# Side-chain swaps in an antibody Fv against a halobacterial IS5-family transposase

Acidic side chains are costly to remove from water, and an antibody that covers them must supply polar partners in its place. The site considered here, on an IS5-family transposase from Halobacteria (possibly a single domain), posed this problem with carboxylates scattered across helix and loop. All structures and outcomes were computed, and none was measured.

Target: MASLRRLAWMCRNLAKQHVDDPDVPAAPDGADGYAQWTQIALILFRVELEKSLRETEDYLNEMPGVLAVFDLDEAPHYSSFCRWENEYRMRELRRLLRA

Starting Fv: VH: QVQLQESGPGLVAPSQSLSITCTVSGFSLTRYLVNWVRQPPGKGLEWLGMISGRGNTYYNSALKSRLSISKDNSKSQVFLKMNSLHTDDTARYYCARATFRGIDYWGQGTTLTVSS VL: DIVLTQSPASLSASVGETVTITCRASGNIYLQLAWYQQKQGKSPQLLVYSADKLADGVPSRFSGSGSGTQYSLKINSLQPEDFGSYYCQHLNSYPLTFGGGTKLEIK

Predicted structure:
């Protein structure tokens, strides 16, 4: 739990440093209205956990304290992760985890 | 304007089942968490469980075998069911809107008395 | 399950006094703590979220603090409307348990 919370904060901070508009609310319009920083933070979190899309959704939903680090009430559906990871340049995002 | 209102049977015999309906207005059940909390007379608050915007449910582990939370988004209603009632289940039952920050709007509560 | 222990269980104080109520968690809750006020015969109301942030409309005489397993609610210059019961709740992990409550009574 402590290490997962630390990872979540790292992913949040890296994502917010990477985007132009880091102060946009995490999910202003619900399931498909996630801010870019939120999408990126969650992608980074999944990548570092090395879990499947479905496992990441399930993991996050069982840990409300970790969800709160992302300013979220519940995890995005795993299909949202699928869409985001097809839209982003994953090599670039993985590099953020090494800095 | 956010409102939640509980409606329940008031008096129920031991071993029977409880069904309470929470009717909400001013927000969408697909966008917010709804919690159930009870308070025995003269005692503190006890978290019973919750239902998320997507319909995922989470329960107090001590009561999980007896509880069921569900909702109907189109009717703006959340339902609490509790089986095998005991006199210890006598309490005021609240439904309440929540976010990751906590419970921001409470219903007025409805009193359940479990008595022969 | 994380257990929240509030102290004191009851407290008598006069209008104008400053009081502090504590909430101790059995494990780290990482600032995921809310405080609620419940006046006699009324529903609870959110006072503080995220350990130290005031909910909308809450007077500035209320303040929350703490970290780790130790959290406090401070009420400066008590007013007649502040008497009632106070509960902490953690939101770190399921179940989202409440503390046992603190009853604040007029002296």
């Amino acid at each position: 739990m402590a290490s997962l919370r630390r990872l979540a904060w790292m992913c949040r901070n890296l994502a917010k440093q990477h985007v132009d508009d880091p102060d946009v609310p995490a999910a202003p319009d619900g399931a498909d209205g996630y801010a870019q920083w939120t999408q990126i933070a969650l992608i980074l979190f999944r990548v570092e956990l090395e879990k499947s899309l479905r496992e990441t959704e399930d993991y996050l939903n069982e840990m409300p304290g970790v969800l709160a680090v992302f300013d979220l009430d519940e995890a995005p559906h795993y299909s949202s992760f699928c869409r985001w990871e097809n839209e982003y340049r994953m090599r670039e995002l993985r590099r953020l985890l090494r800095a | 304007q956010v409102q939640l209102q509980e409606s329940g049977p008031g008096l129920v015999a031991p071993s029977q089942s409880l069904s309470i309906t929470c009717t909400v207005s001013g927000f969408s059940l697909t966008r917010y968490l709804v919690n159930w909390v009870r308070q025995p007379p003269g005692k503190g608050l006890e978290w019973l469980g919750m239902i998320s915007g997507r319909g995922n449910t989470y329960y107090n582990s001590a009561l999980k075998s007896r509880l069921s939370i569900s909702k109907d988004n189109s009717k703006s209603q959340v339902f609490l069911k509790m089986n095998s009632l005991h006199t210890d289940d006598t309490a005021r039952y609240y439904c309440a809107r929540a976010t990751f920050r906590g419970i921001d709007y409470w219903g007025q509560g409805t009193t359940l008395t479990v008595s022969s | 399950d994380i257990v929240l222990t509030q102290s004191p269980a009851s407290l008598s104080a006069s209008v104008g006094e400053t009081v502090t109520i504590t909430c101790r968690a059995s494990g780290n809750i990482y600032l995921q703590l809310a405080w609620y006020q419940q006046k006699q015969g009324k529903s609870p109301q959110l006072l503080v979220y995220s350990a130290d942030k005031l909910a909308d409309g809450v007077p500035s005489r209320f303040s929350g603090s703490g970290s780790g397993t130790q959290y406090s609610l401070k009420i400066n210059s008590l007013q007649p409307e502040d008497f009632g019961s106070y509960y902490c709740q953690h939101l770190n992990s399921y179940p989202l348990t409440f503390g046992g409550g603190t009853k604040l009574e007029i002296k």

Numbering is sequential along each chain. Antibody residues are labelled heavy or light, and unlabelled residues belong to the target. Each round was compared with the parent sequence, the best design up to that point.

## 1. Heavy N56R

Swapping heavy N56 for arginine in CDR-H2 ranked higher. The asparagine had only grazed N61 and E74, whereas the arginine packed against N61 and formed salt bridges with E57 and D58. Its length and positive charge probably suited this acidic patch, and it entered the parent sequence.

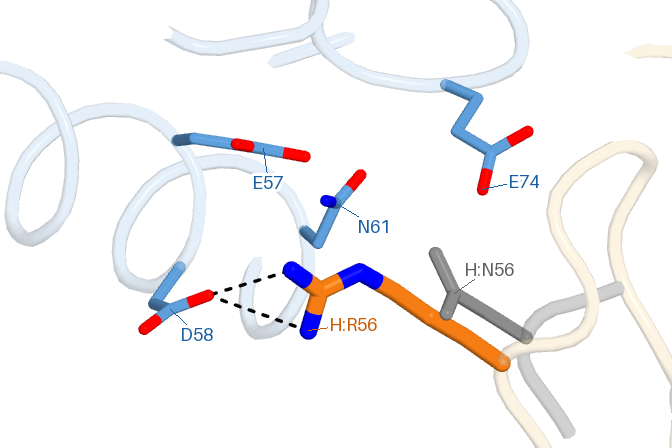
Heavy N56R, with the old side chain gray, the new one orange, and target E57, D58, N61 and E74 blue. Throughout, dashed lines are the polar contacts of just the one model drawn; the text goes by what most predictions agree on, which may be fewer bonds.

## 2. Heavy S52E and light S93K

With heavy S52E (CDR-H2) and light S93K (CDR-L3), the design ranked far lower and was dropped. No reliable pose emerged. Heavy S52 had hydrogen-bonded to E74, while light S93 had only brushed P64. Repulsion between two glutamates was plausible, although the lysine could have contributed.

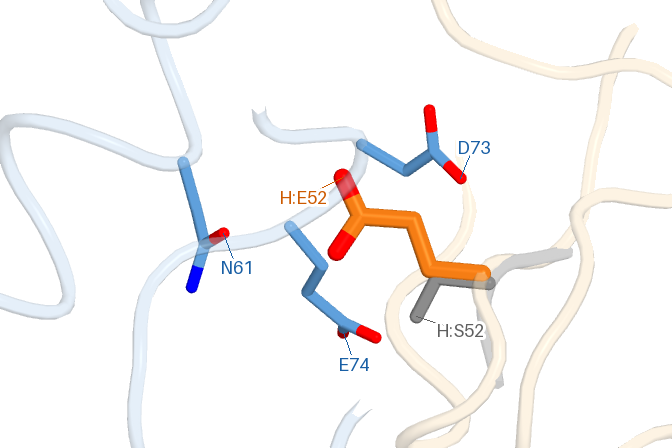
Heavy S52E laid onto the parent pose, near N61, D73 and E74.

## 3. Heavy R54T and light N92K

Heavy R54T (CDR-H2) with light N92K (CDR-L3) also ranked far lower, without a dependable pose. Heavy R54 had lain against E74, P76 and H77 and hydrogen-bonded to E74 and A75, a span too long for threonine. Light N92 had shared a backbone hydrogen bond with G65. Either swap might have been responsible.

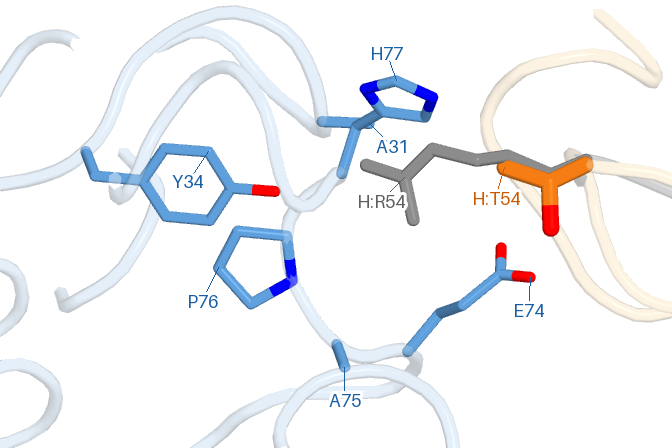
Heavy R54T laid onto the parent pose, with A31, Y34 and E74 to H77.

## 4. Heavy R54K and light L96I

Predicted binding was weaker with heavy R54K and light L96I (CDR-L3), and neither was kept. Lysine preserved the hydrogen bonds to E74 and A75 but not the packing against P76 and H77, while light I96 lost a marginal contact with P64. Positive charge alone may not have replaced arginine's broad guanidinium group.

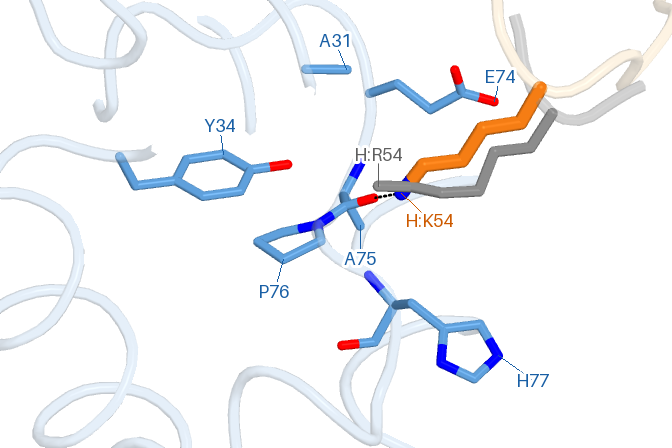
Heavy R54K beside A31, Y34 and E74 to H77.

## 5. Heavy F100Y and light Y30D

Heavy F100Y (CDR-H3) and light Y30D (CDR-L1) together strengthened predicted binding, and both were carried forward. Heavy Y100 reproduced the phenylalanine's packing against A68, D71, L72 and D73. Light Y30 had merely rested against R5, whereas the aspartate added a salt bridge and a backbone hydrogen bond to it. Charge pairing was the likelier explanation, though neither swap was tested alone.

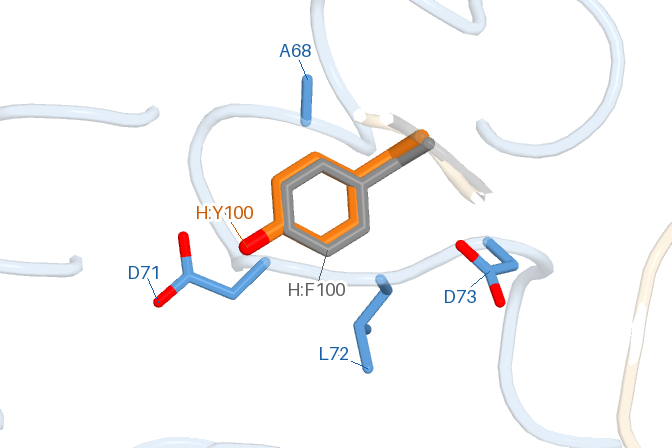
Heavy F100Y among A68, D71, L72 and D73.

## 6. Light I29E and S93Y

The design carrying light I29E (CDR-L1) and S93Y ranked higher and became the parent sequence. Light E29 packed against S3, where isoleucine had made no lasting contact, and light Y93 skimmed E62 and M63 as well as P64. Elsewhere, heavy R54 and Y58 gained hydrogen bonds to Y34 and E62, respectively, while heavy R56 lost its bridge to D58. The benefit may have been partly indirect.

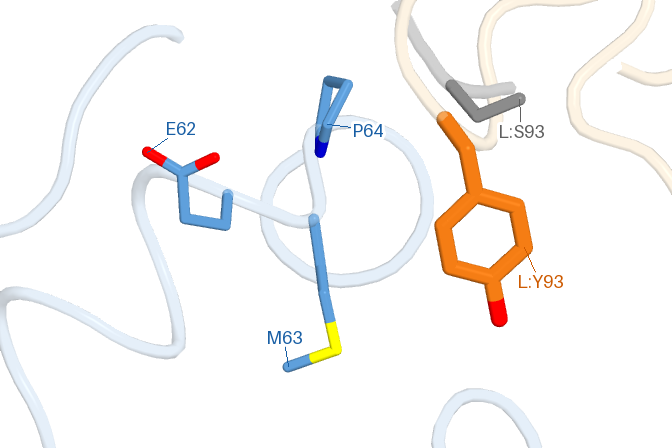
Light S93Y alongside E62, M63 and P64.

## 7. Heavy S52D and light D30T

Combining heavy S52D with light D30T ranked far lower. No trustworthy pose remained. The pair replaced the hydroxyl bonded to E74 with a like charge and removed the acid near R5, so either could have done harm. Both were discarded.

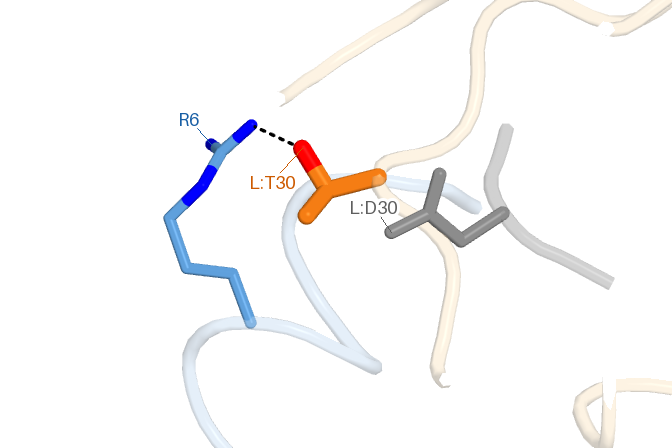
Light D30T near R6.

## 8. Light E29Y

Light E29Y left the ranking essentially unchanged and was not adopted. Tyrosine gave up the packing against S3, while light D30 regained a salt bridge with R5. The glutamate therefore appeared dispensable.

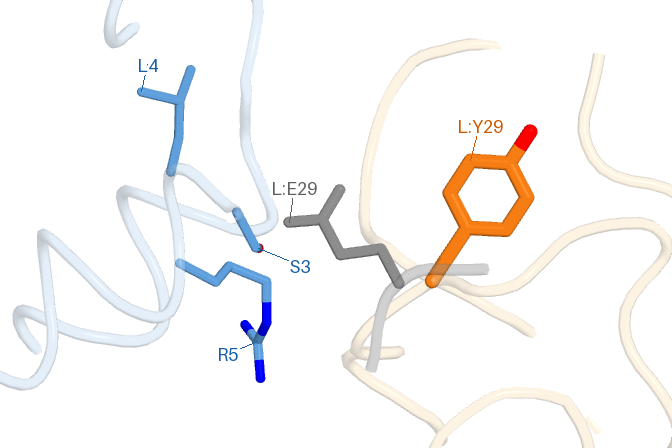
Light E29Y near S3, L4 and R5.

## 9. Light E29I and D30Y

Restoring the starting residues through light E29I and D30Y weakened predicted binding, so the parent sequence stood. The S3 contact disappeared, and light Y30 packed against A2 and R5 without the hydrogen bond to R5. Light L91 also lost its backbone bond to G65. Given the tolerance seen in round 8, losing light D30 was the more probable cause.

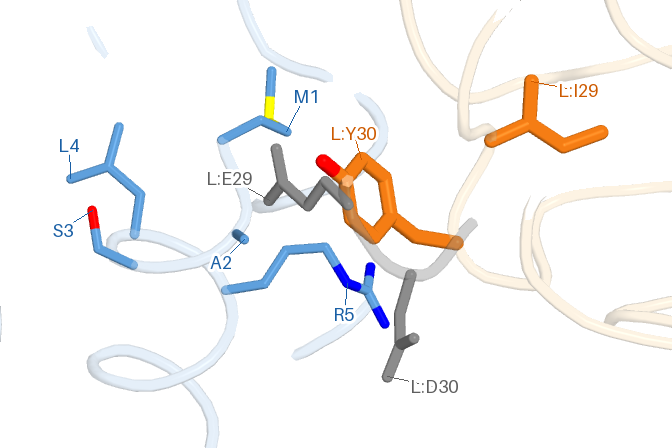
Light D30Y and E29I beside M1 to R5.

## 10. Heavy L33N and Y58N

Heavy L33N (CDR-H1) with Y58N (CDR-H2) ranked level with the parent sequence, which was retained. Heavy N33 traded packing against D73 for a hydrogen bond to its backbone. Heavy N58 lost the tyrosine's hydrogen bonds to N61 and E62. Either the effects offset each other or both were small.

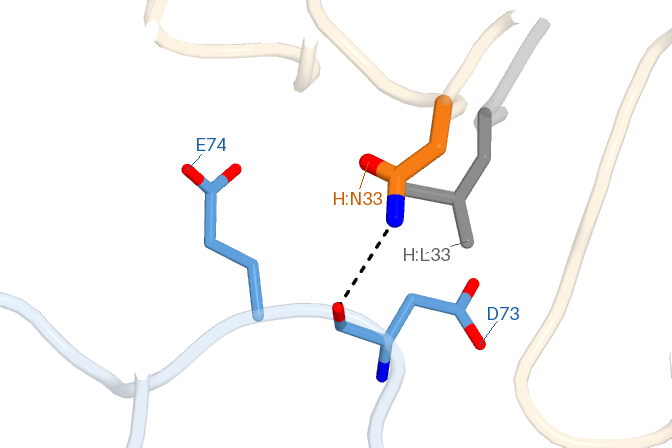
Heavy L33N next to D73 and E74.

## 11. Heavy G53P and light E29D

Predicted binding was about the same after heavy G53P (CDR-H2) and light E29D, and neither was taken up. Proline, which has no amide hydrogen, lost the glycine's backbone bond to E74, while light D29 hydrogen-bonded to S3 instead of packing against it. That backbone bond was apparently not essential.

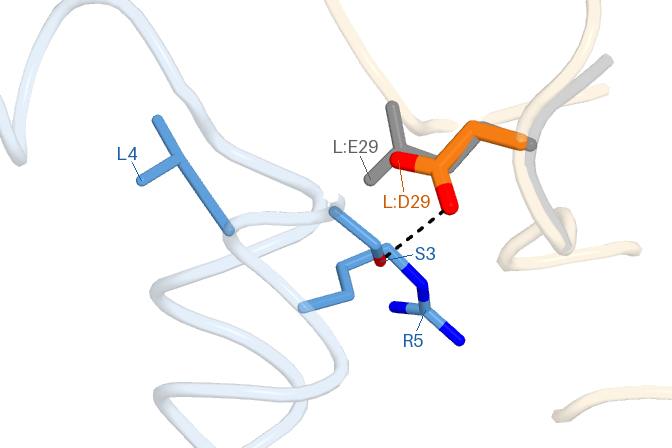
Light E29D beside S3, L4 and R5.

## 12. Heavy R31N and light Y94N

The pairing of heavy R31N (CDR-H1) and light Y94N (CDR-L3) ranked far lower and was set aside. Heavy R31 had made only glancing contacts with G30 and D73. Light Y94, however, had packed against P64, and asparagine did not. Heavy Y58 also let go of E62. Aromatic rings stack well on proline, making the lost tyrosine the stronger suspect.

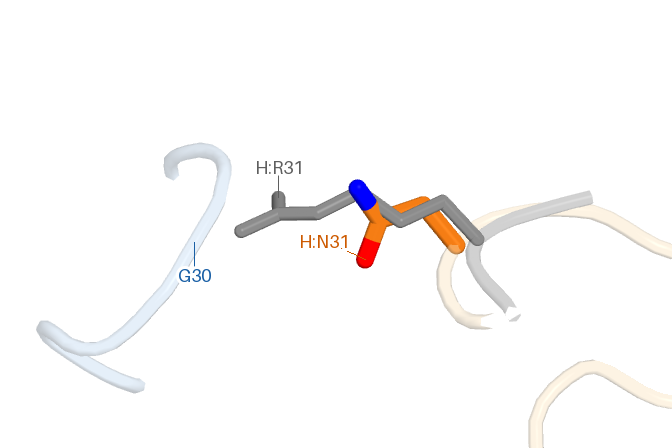
Heavy R31N near G30.

## 13. Heavy G53E and Y58W

Predicted binding was much weaker with heavy G53E and Y58W, and both were rejected. The pose shifted, and neither new residue held a steady contact, forfeiting their predecessors' bonds to E74, N61 and E62. An acid near E74 or an oversized indole could have displaced the antibody.

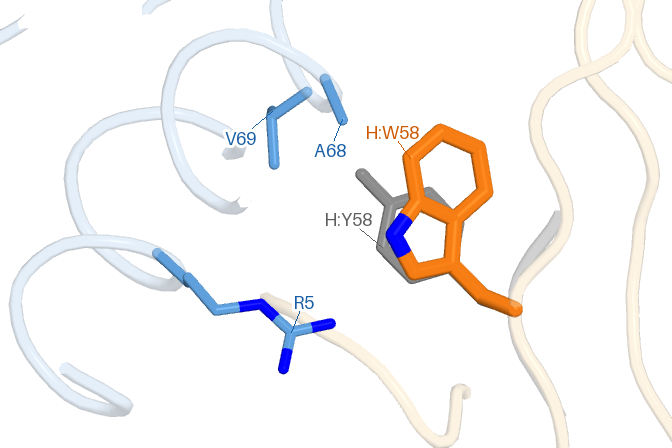
Heavy Y58W, with the parent antibody laid onto the new pose and A68, V69 and R5 drawn.

## 14. Heavy T99V and light Y94L

Heavy T99V (CDR-H3) plus light Y94L ranked far lower and went no further. Valine, like threonine, scarcely reached D73. Light L94 left P64 for packing and a backbone hydrogen bond with E62, while heavy Y58 lost its bonds to N61 and E62. As in round 12, the pattern suggested a need for the ring against P64.

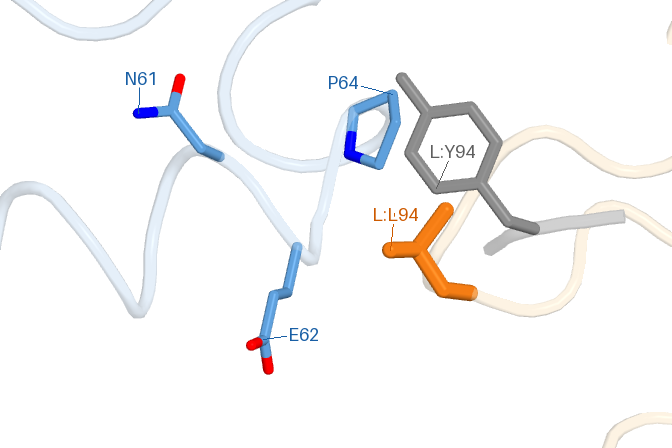
Light Y94L with N61, E62 and P64.

## 15. Heavy Y58R

On its own, heavy Y58R made no clear difference to the ranking, and tyrosine stayed. A salt bridge with E62 replaced the packing against E62 and the hydrogen bonds to N61 and E62, apparently an even exchange.

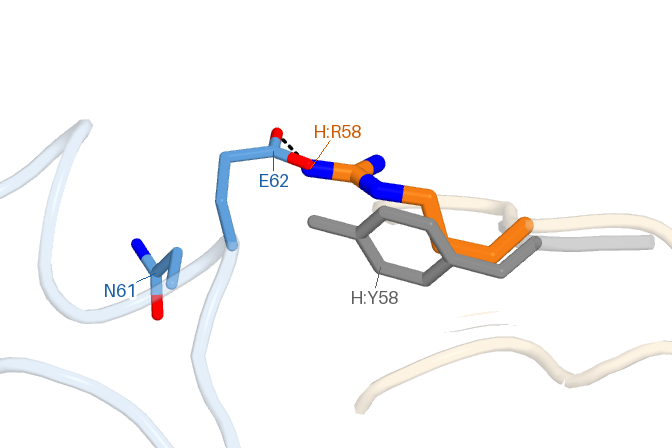
Heavy Y58R beside N61 and E62.

## What the predictions favored

The best design came from round 6 and carried heavy N56R and F100Y with light I29E, Y30D and S93Y. It ranked far higher than the start, and its interface was predicted with confidence.

Final Fv: VH: QVQLQESGPGLVAPSQSLSITCTVSGFSLTRYLVNWVRQPPGKGLEWLGMISGRGRTYYNSALKSRLSISKDNSKSQVFLKMNSLHTDDTARYYCARATYRGIDYWGQGTTLTVSS VL: DIVLTQSPASLSASVGETVTITCRASGNEDLQLAWYQQKQGKSPQLLVYSADKLADGVPSRFSGSGSGTQYSLKINSLQPEDFGSYYCQHLNYYPLTFGGGTKLEIK

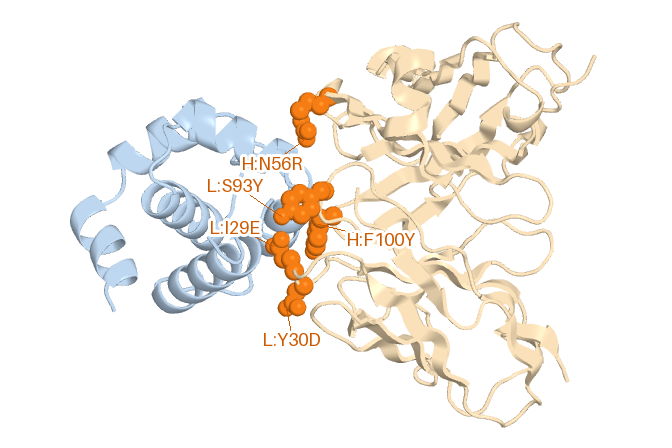
The final complex, with the target pale blue, the antibody pale orange and the changed side chains as orange spheres.

The predictions favored hydrogen-bond donors and positive charge around E74: a small hydroxyl at heavy 52 and arginines at heavy 54 and 56, the latter bridging to E74 in the final model. They also favored an aromatic ring at heavy 100 against A68, D71 and L72, tyrosine at light 94 against P64, and aspartate at light 30 near R5. Light L91 and N92 held G65 through their backbones. Light 29 and heavy 58 tolerated several side chains.

The swaps to avoid were acids at heavy 52 or 53, shorter replacements for heavy R54, loss of the ring at light 94, and possibly tryptophan at heavy 58. Each appeared only alongside another swap, so these cautions remained inferences.